# Side-chain swaps in a minibinder against a cyanobacterial NTF2 family protein

The target is a nuclear transport factor 2 family protein from Cyanophyceae.

Target sequence: MLPETIRALVDAYFTQLQAMNPQAWAENFTEDALIYDPVGNPPSKPRENAEEFFSLLTLAFKELQLSQDHVFINSNQAAVKWTMRAEGKSGKRGIAEGISVFVIRDDKIQQVSSYWDDKAMMAQIRG

Starting binder: SLFAAALLVEAFDSFPRAPEDVRREVERILDDIESAGNSYEEQIRKYKRILRILADIPEEDFGADSEEERRLVRMLKRNSRSLLRQLD

Here is the predicted structure of the unmutated complex.
Amino acid sequence: MLPETIRALVDAYFTQLQAMNPQAWAENFTEDALIYDPVGNPPSKPRENAEEFFSLLTLAFKELQLSQDHVFINSNQAAVKWTMRAEGKSGKRGIAEGISVFVIRDDKIQQVSSYWDDKAMMAQIRG
Amino acid sequence: SLFAAALLVEAFDSFPRAPEDVRREVERILDDIESAGNSYEEQIRKYKRILRILADIPEEDFGADSEEERRLVRMLKRNSRSLLRQLD
Repeated sequence: MLPETIRALVDAYFTQLQAMNPQAWAENFTEDALIYDPVGNPPSKPRENAEEFFSLLTLAFKELQLSQDHVFINSNQAAVKWTMRAEGKSGKRGIAEGISVFVIRDDKIQQVSSYWDDKAMMAQIRG
Repeated sequence: SLFAAALLVEAFDSFPRAPEDVRREVERILDDIESAGNSYEEQIRKYKRILRILADIPEEDFGADSEEERRLVRMLKRNSRSLLRQLD
């Protein structure tokens, strides 16, 4: 599998999440894809749940910025250290760092496993 | 997911016309979730309590004054019901 294909899928994941575009975001996943976000939670199914998840993002966040700080690609996987900067509807801002691991199959994302403290982000933006 | 439930609760907290008693009860449950010692199963149960509260409030009790506010209330309630199903 070409590293360029993996990088493009990782880029699309973050770009479409930041753009609040559920349909474009979901199209990058395999039909059976699972997202563990954060790891420890029951997985979600991006092909089935994207519209509802993004509606909640737009209800909670006024603005969301995601940067890919480091990207490492081996085999059919990518590990990404990222930074999230957010403004909640309250006007308060938050910052969080995390790591996401992507498993690619058939030129699409089959699994995302994300490691971050989402409770701490929500606490920062709560009005 | 529990992250999705947290997003929904943030949206509710920002809604300008929610009933005061409901807001206080939701806040009490959230404080309990954030305290140390909750298992994953306990967190799920407590988030489900919040989601049931939000799903069950009559739309008119939110005091929405505009069609936009009424739409936000309906969206809040619809997502609460959807998340309850997902957490089962």

All structures and binding outcomes here are predicted, not measured.

## L8F

Binder L8, in helix 1, packs against target L56. With L8F, the binder is expected to bind less tightly, and the starting design remains the working design. The variant has no reliable modelled pose, so crowding by the larger ring is only a possibility.

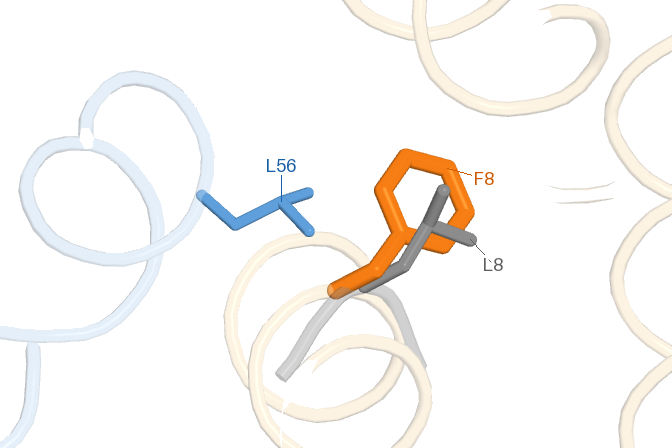
L8F beside target L56, with the old side chain in gray, the new one in orange and target residues in blue. Here and below, any dashes link polar atoms that lie close in one sampled model; the discussion ignores those that don't recur across predictions.

## N79L

Binder N79, in helix 4, hydrogen-bonds to target S55 and rests on L56. The N79L variant is predicted to outperform the working design and replaces it. Leucine gives up the hydrogen bond and packs on target E52 and L56, a surface that probably suits a nonpolar partner. Binder L83 also reaches target L56, and binder D31 gains a salt bridge to target R126.

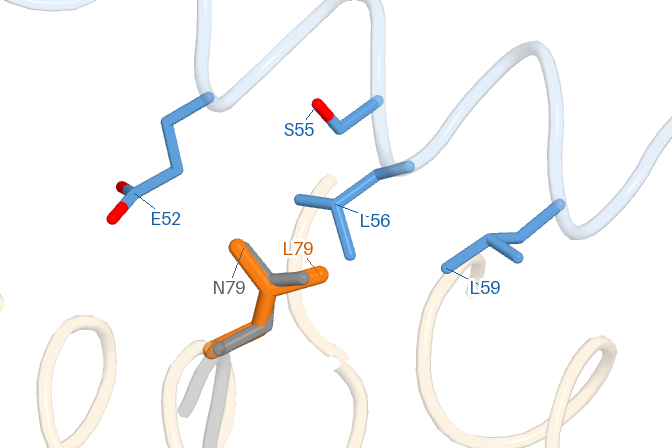
N79L with target E52, S55, L56 and L59.

## L7I

Binder L7, in helix 1, sits among target L56, L57, A60, F61 and M122. After L7I, predicted affinity is lower, and leucine stays. No dependable pose emerges. Isoleucine is the same size but branches nearer the backbone, suggesting that this hydrophobic site is sensitive to shape.

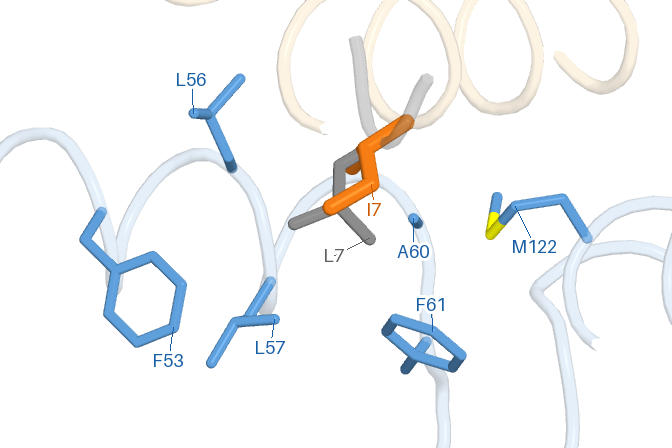
L7I with target F53, L56, L57, A60, F61 and M122.

## Q86R

Binder Q86, in helix 4, hydrogen-bonds to target E52. With Q86R, the binder is expected to bind about as tightly, and the swap is not kept. Arginine forms a salt bridge with target E52 and touches N49. The cost of stripping water from the charges may offset their attraction.

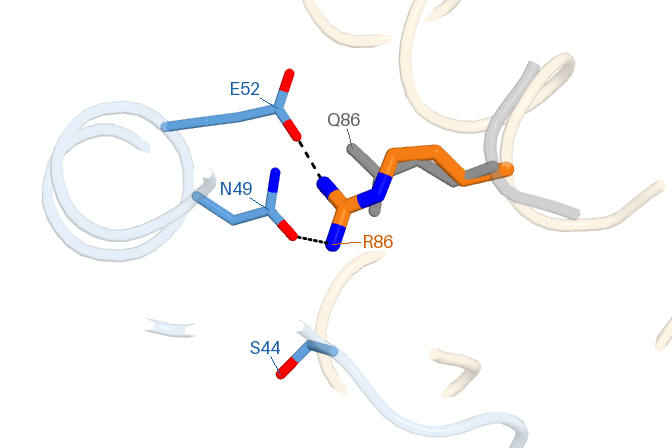
Q86R with target S44, N49 and E52.

## F3W

Binder F3, in helix 1, packs against target F53, W116, D118 and M122. The F3W variant underperforms the working design in the prediction and is dropped. Tryptophan keeps those partners, reaches target F61 and adds a backbone hydrogen bond with D118. At target N41, binder Y40 gains a hydrogen bond while binder L2 loses contact. The bulkier ring may shift the helix, though the contacts give no clear explanation.

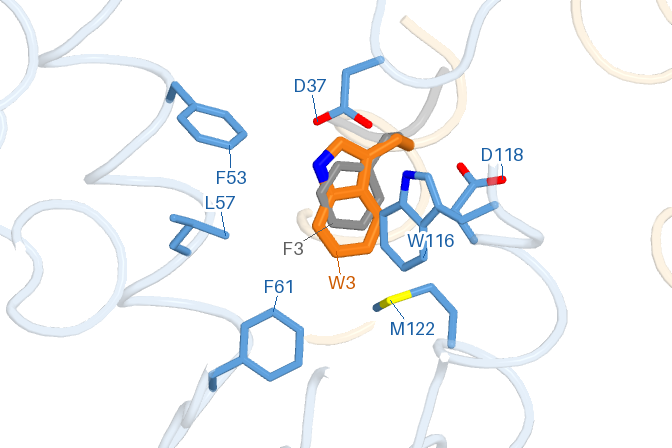
F3W with target D37, F53, L57, F61, W116, D118 and M122.

## L8F on the N79L background

Binder L8, still against target L56, is swapped again, now with L79 present. After L8F, predicted affinity is much lower, and leucine is retained. The pose is again uncertain. Binder L7, L79 and L83 also contact target L56 in the working design, perhaps leaving little room for a ring.

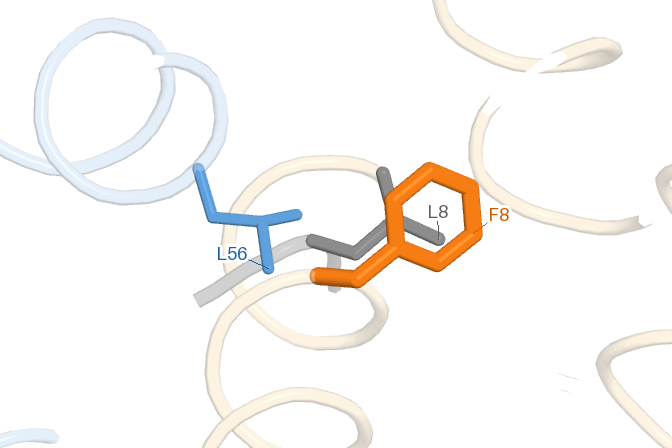
L8F on the N79L background, beside target L56.

## D31N

Binder D31, in helix 2, forms a salt bridge with target R126. With D31N, binding is expected to be about as tight, and aspartate stays. The neutral amide makes no lasting target contact, so this bridge appears dispensable, possibly because binder E34 also pairs with that arginine.

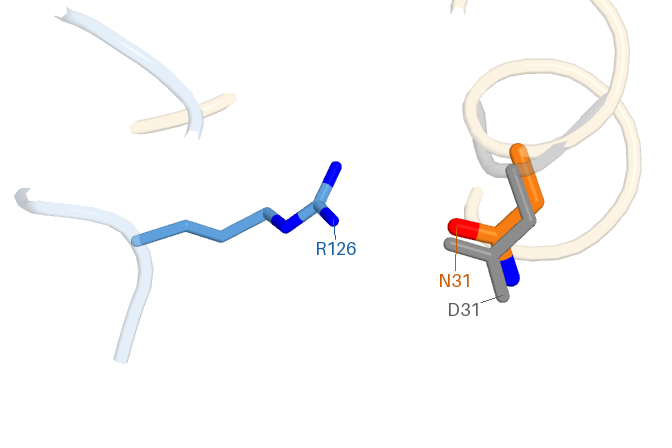
D31N with target R126.

## L7F

Binder L7 lies in the hydrophobic patch spanning target L56 to M122. The L7F variant is predicted to fall behind the working design and is discarded. Phenylalanine touches only target L57 and A60. Binder F3 loses target F53 and M122, and binder L2 loses N41, although helix 4 gains contacts with target S55 and L59. The ring probably unseats helix 1, again suggesting a site that fits leucine's shape.

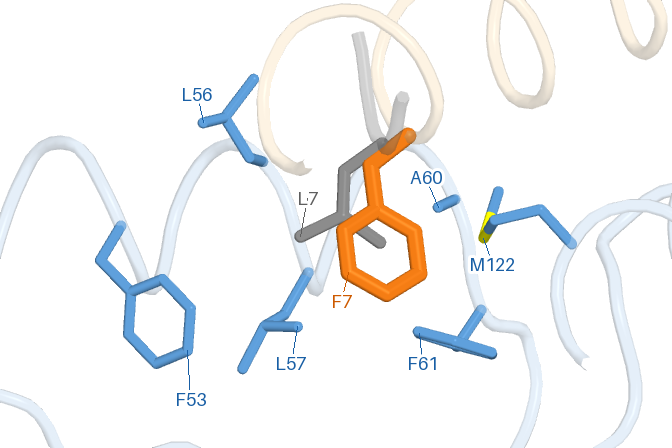
L7F with target F53, L56, L57, A60, F61 and M122.

## E10V/D13E

In helix 1, binder E10 packs on target A60, M122 and I125, while binder D13 only grazes target R126 and G127. After E10V/D13E, predicted affinity is higher, and both swaps enter the working design. V10 rests on target M122 and I125, E13 packs and forms a salt bridge with target R126, and binder L2 leaves target N41. Removing a charge from a nonpolar surface could help, as could giving the other acid more reach, but their effects cannot be separated.

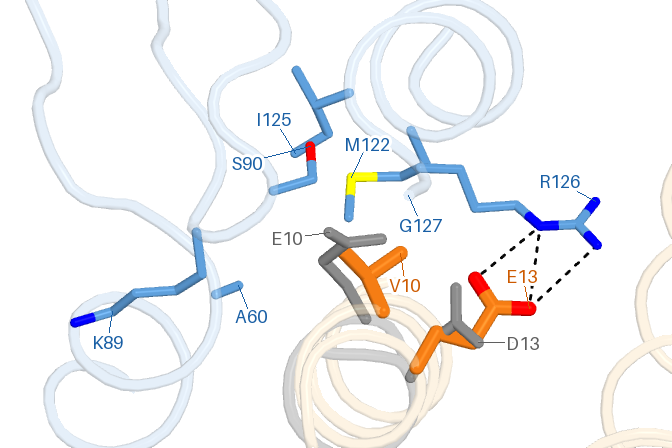
E10V/D13E with target A60, K89, S90, M122, I125, R126 and G127.

## S1K

Binder S1, at the N-terminus, brushes target N41. With S1K, the binder is expected to bind less tightly, so serine remains. Lysine finds no stable partner, while binder L79 picks up target S55. These small changes do not explain the decline.

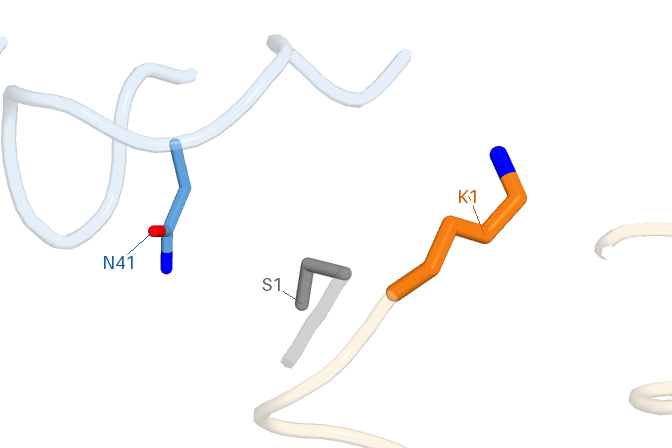
S1K with target N41.

## A6R

Binder A6, in helix 1, makes only slight contact with target M122. The A6R variant is predicted to beat the working design and is carried forward. Arginine forms a salt bridge with target D118 and lies against K119 and M122, so its charged tip and long stem both seem useful. Binder L2 gains a backbone hydrogen bond with target N41, and binder L79 touches target S55. Binder F3 loses target M122, and the E13 packing and D31 bridge at target R126 disappear.

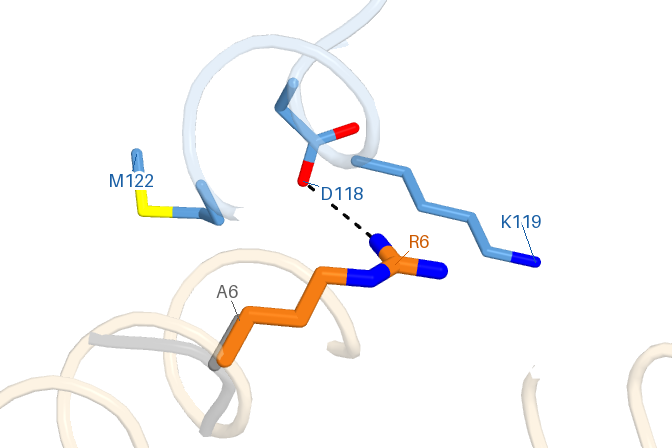
A6R with target D118, K119 and M122.

## R6Y

Binder R6 pairs with target D118 and packs on K119 and M122. After R6Y, predicted affinity is far lower, and arginine stays. Tyrosine preserves the packing but cannot form the salt bridge. Binder S1 and L2 also lose target N41, despite added packing by binder F3, A11 and E13. Positive charge, more than bulk, probably underlies arginine's advantage.

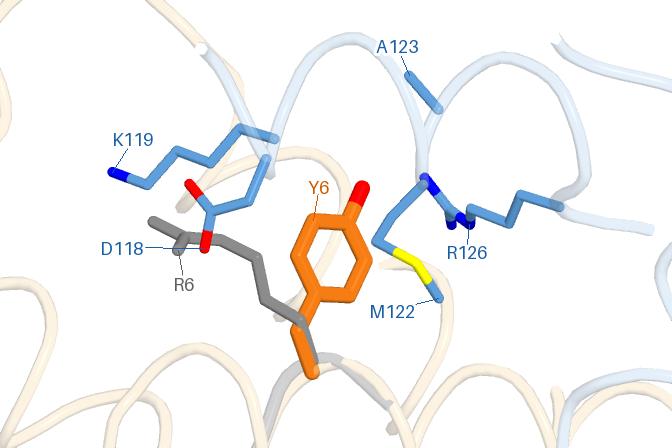
R6Y with target D118, K119, M122, A123 and R126.

## L79N

Binder L79 now packs on target E52, S55 and L56. With the reversion L79N, the binder is expected to bind less tightly, and leucine is kept. Asparagine restores the hydrogen bond to target S55 and touches L56 and L59, but loses E52. In both backgrounds, nonpolar packing appears to be worth more than this hydrogen bond.

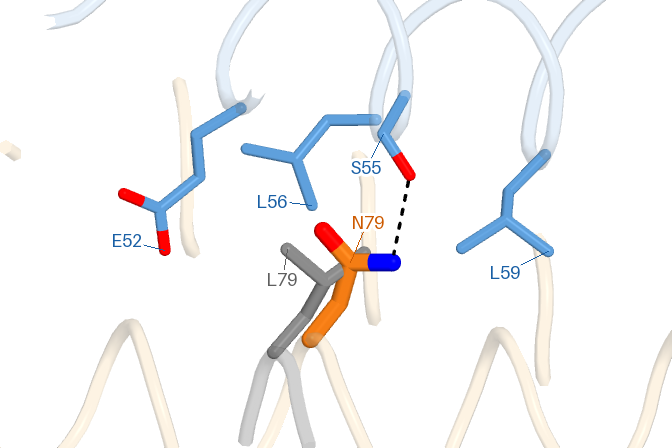
L79N with target E52, S55, L56 and L59.

## I33L

Binder I33, in helix 2, has marginal contact with target K119. The I33L variant is predicted to perform like the working design and is not adopted. L33 shows a backbone hydrogen bond with target K119, which probably depends little on the choice between these side chains.

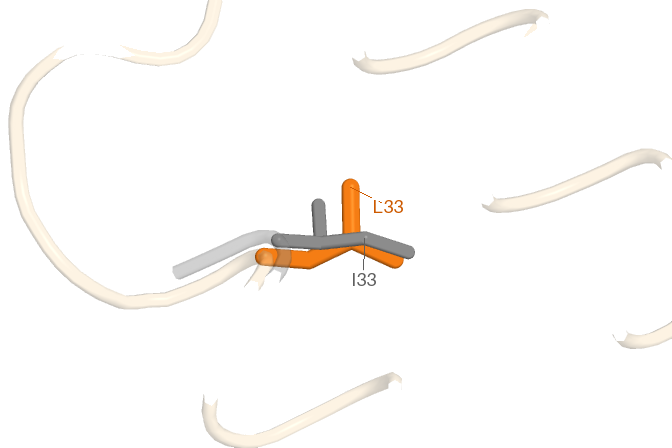
I33L, with no target residue near enough to be drawn.

## E34Q

Binder E34, in helix 2, forms a salt bridge with target R126. After E34Q, predicted affinity is essentially unchanged, and glutamate remains. Glutamine hydrogen-bonds to the same arginine, so a neutral polar partner seems sufficient.

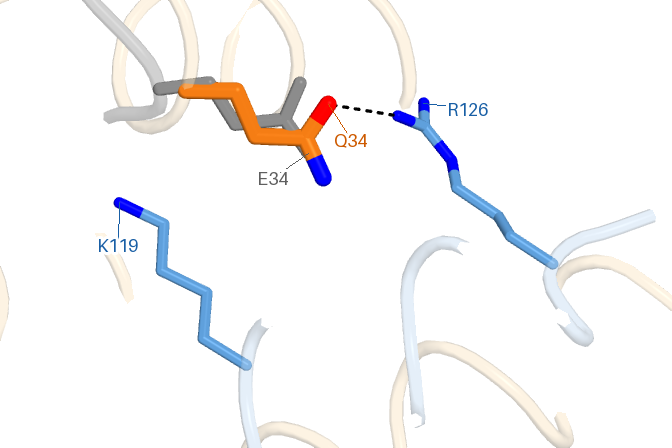
E34Q with target K119 and R126.

## S1D/E34K

Binder S1 now packs on target N41, and binder E34 pairs with target R126. With S1D/E34K, the binder is expected to bind much less tightly, and neither swap is kept. D1 scarcely reaches target N41, binder L2 loses its hydrogen bond there, and K34 puts a positive charge beside target R126. Repulsion is a plausible cause, since neutral Q34 is tolerated, but the N-terminal swap may contribute too.

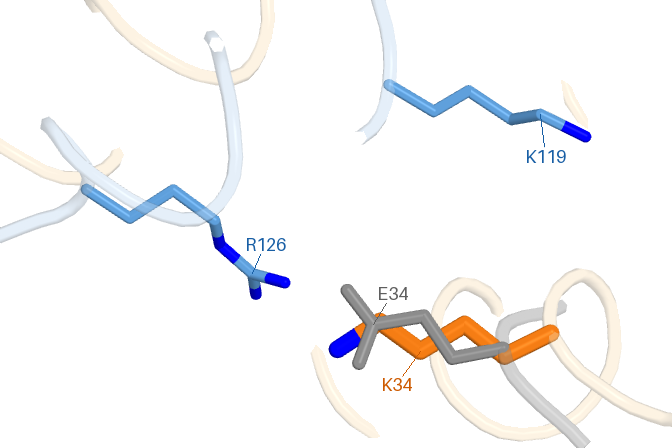
The E34K swap with target K119 and R126.

## A11K/E13D

In helix 1, binder A11 rests on target L59, and binder E13 pairs with target R126. The A11K/E13D variant is predicted to underperform the working design by a wide margin and is dropped. K11 still touches target L59, and D13 keeps the salt bridge. However, binder V10, S14 and L79 lose target I125, K89 and S55, respectively, while binder F3 and Y40 gain packing. A long, charged residue against leucine may displace the helix, though neither swap is isolated.

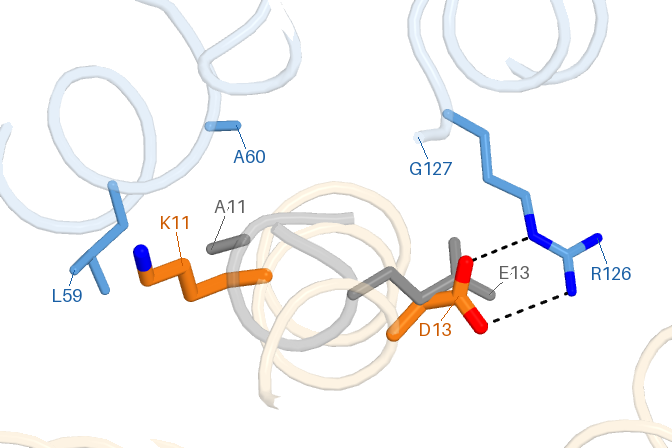
A11K/E13D with target L59, A60, R126 and G127.

## E27K

Binder E27, in helix 2, has no persistent target contact. After E27K, predicted affinity is higher, and the swap joins the working design. Lysine only skims target R126, so direct contact does not explain the gain. The effect may be indirect: binder V10 now packs on target R126, binder A11 reaches target A60, and binder D31 regains its salt bridge.

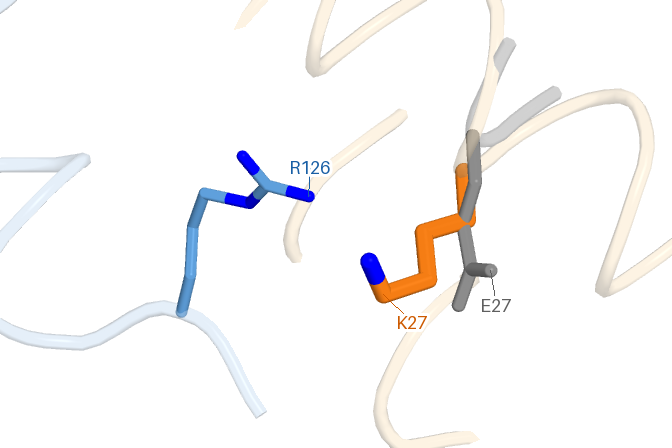
E27K with target R126.

## The resulting design

The best design carries A6R/E10V/D13E/E27K/N79L. It is predicted to bind far better than the starting binder, and its interface is modelled with confidence.

Final binder: SLFAARLLVVAFESFPRAPEDVRREVKRILDDIESAGNSYEEQIRKYKRILRILADIPEEDFGADSEEERRLVRMLKRLSRSLLRQLD

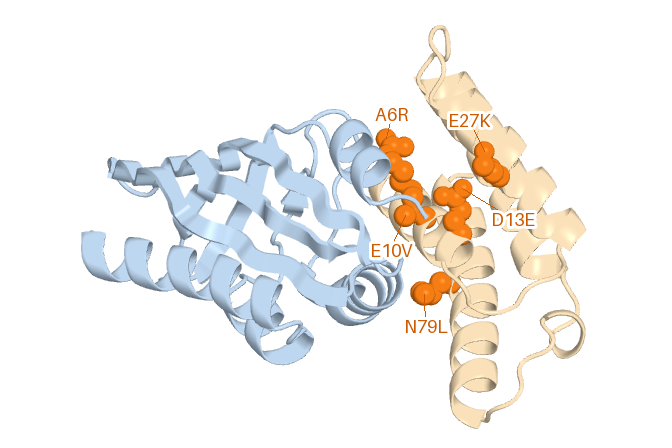
The final complex, with the target in pale blue, the binder in pale orange and side chains that differ from the start as orange spheres.

## What the predictions favor against this target

The predictions favor a closely fitted hydrophobic core on helix 1. Binder F3 lies against target F53 and W116, L7 fills the patch formed by target L56, L57, A60, F61 and M122, and binder L8 rests on target L56. Larger rings at these positions, and isoleucine at 7, are best avoided. On helix 4, leucine is preferred to asparagine at binder position 79, also against target L56. Small nonpolar V10 and A11 complete the binder's face, although these positions are varied only in paired swaps.

Around this core, the clearest charge preference is for arginine at binder position 6, opposite target D118. Target R126 is met by binder E13, D31 and E34. Either of the last two can be neutralized at little predicted cost, while lysine at 34 is suspect. Lysine is favored at binder position 27 and disfavored at position 1, for reasons that remain unclear. An added salt bridge does not always raise predicted affinity, as binder position 86 shows, and neither does extra contact from a bulkier side chain.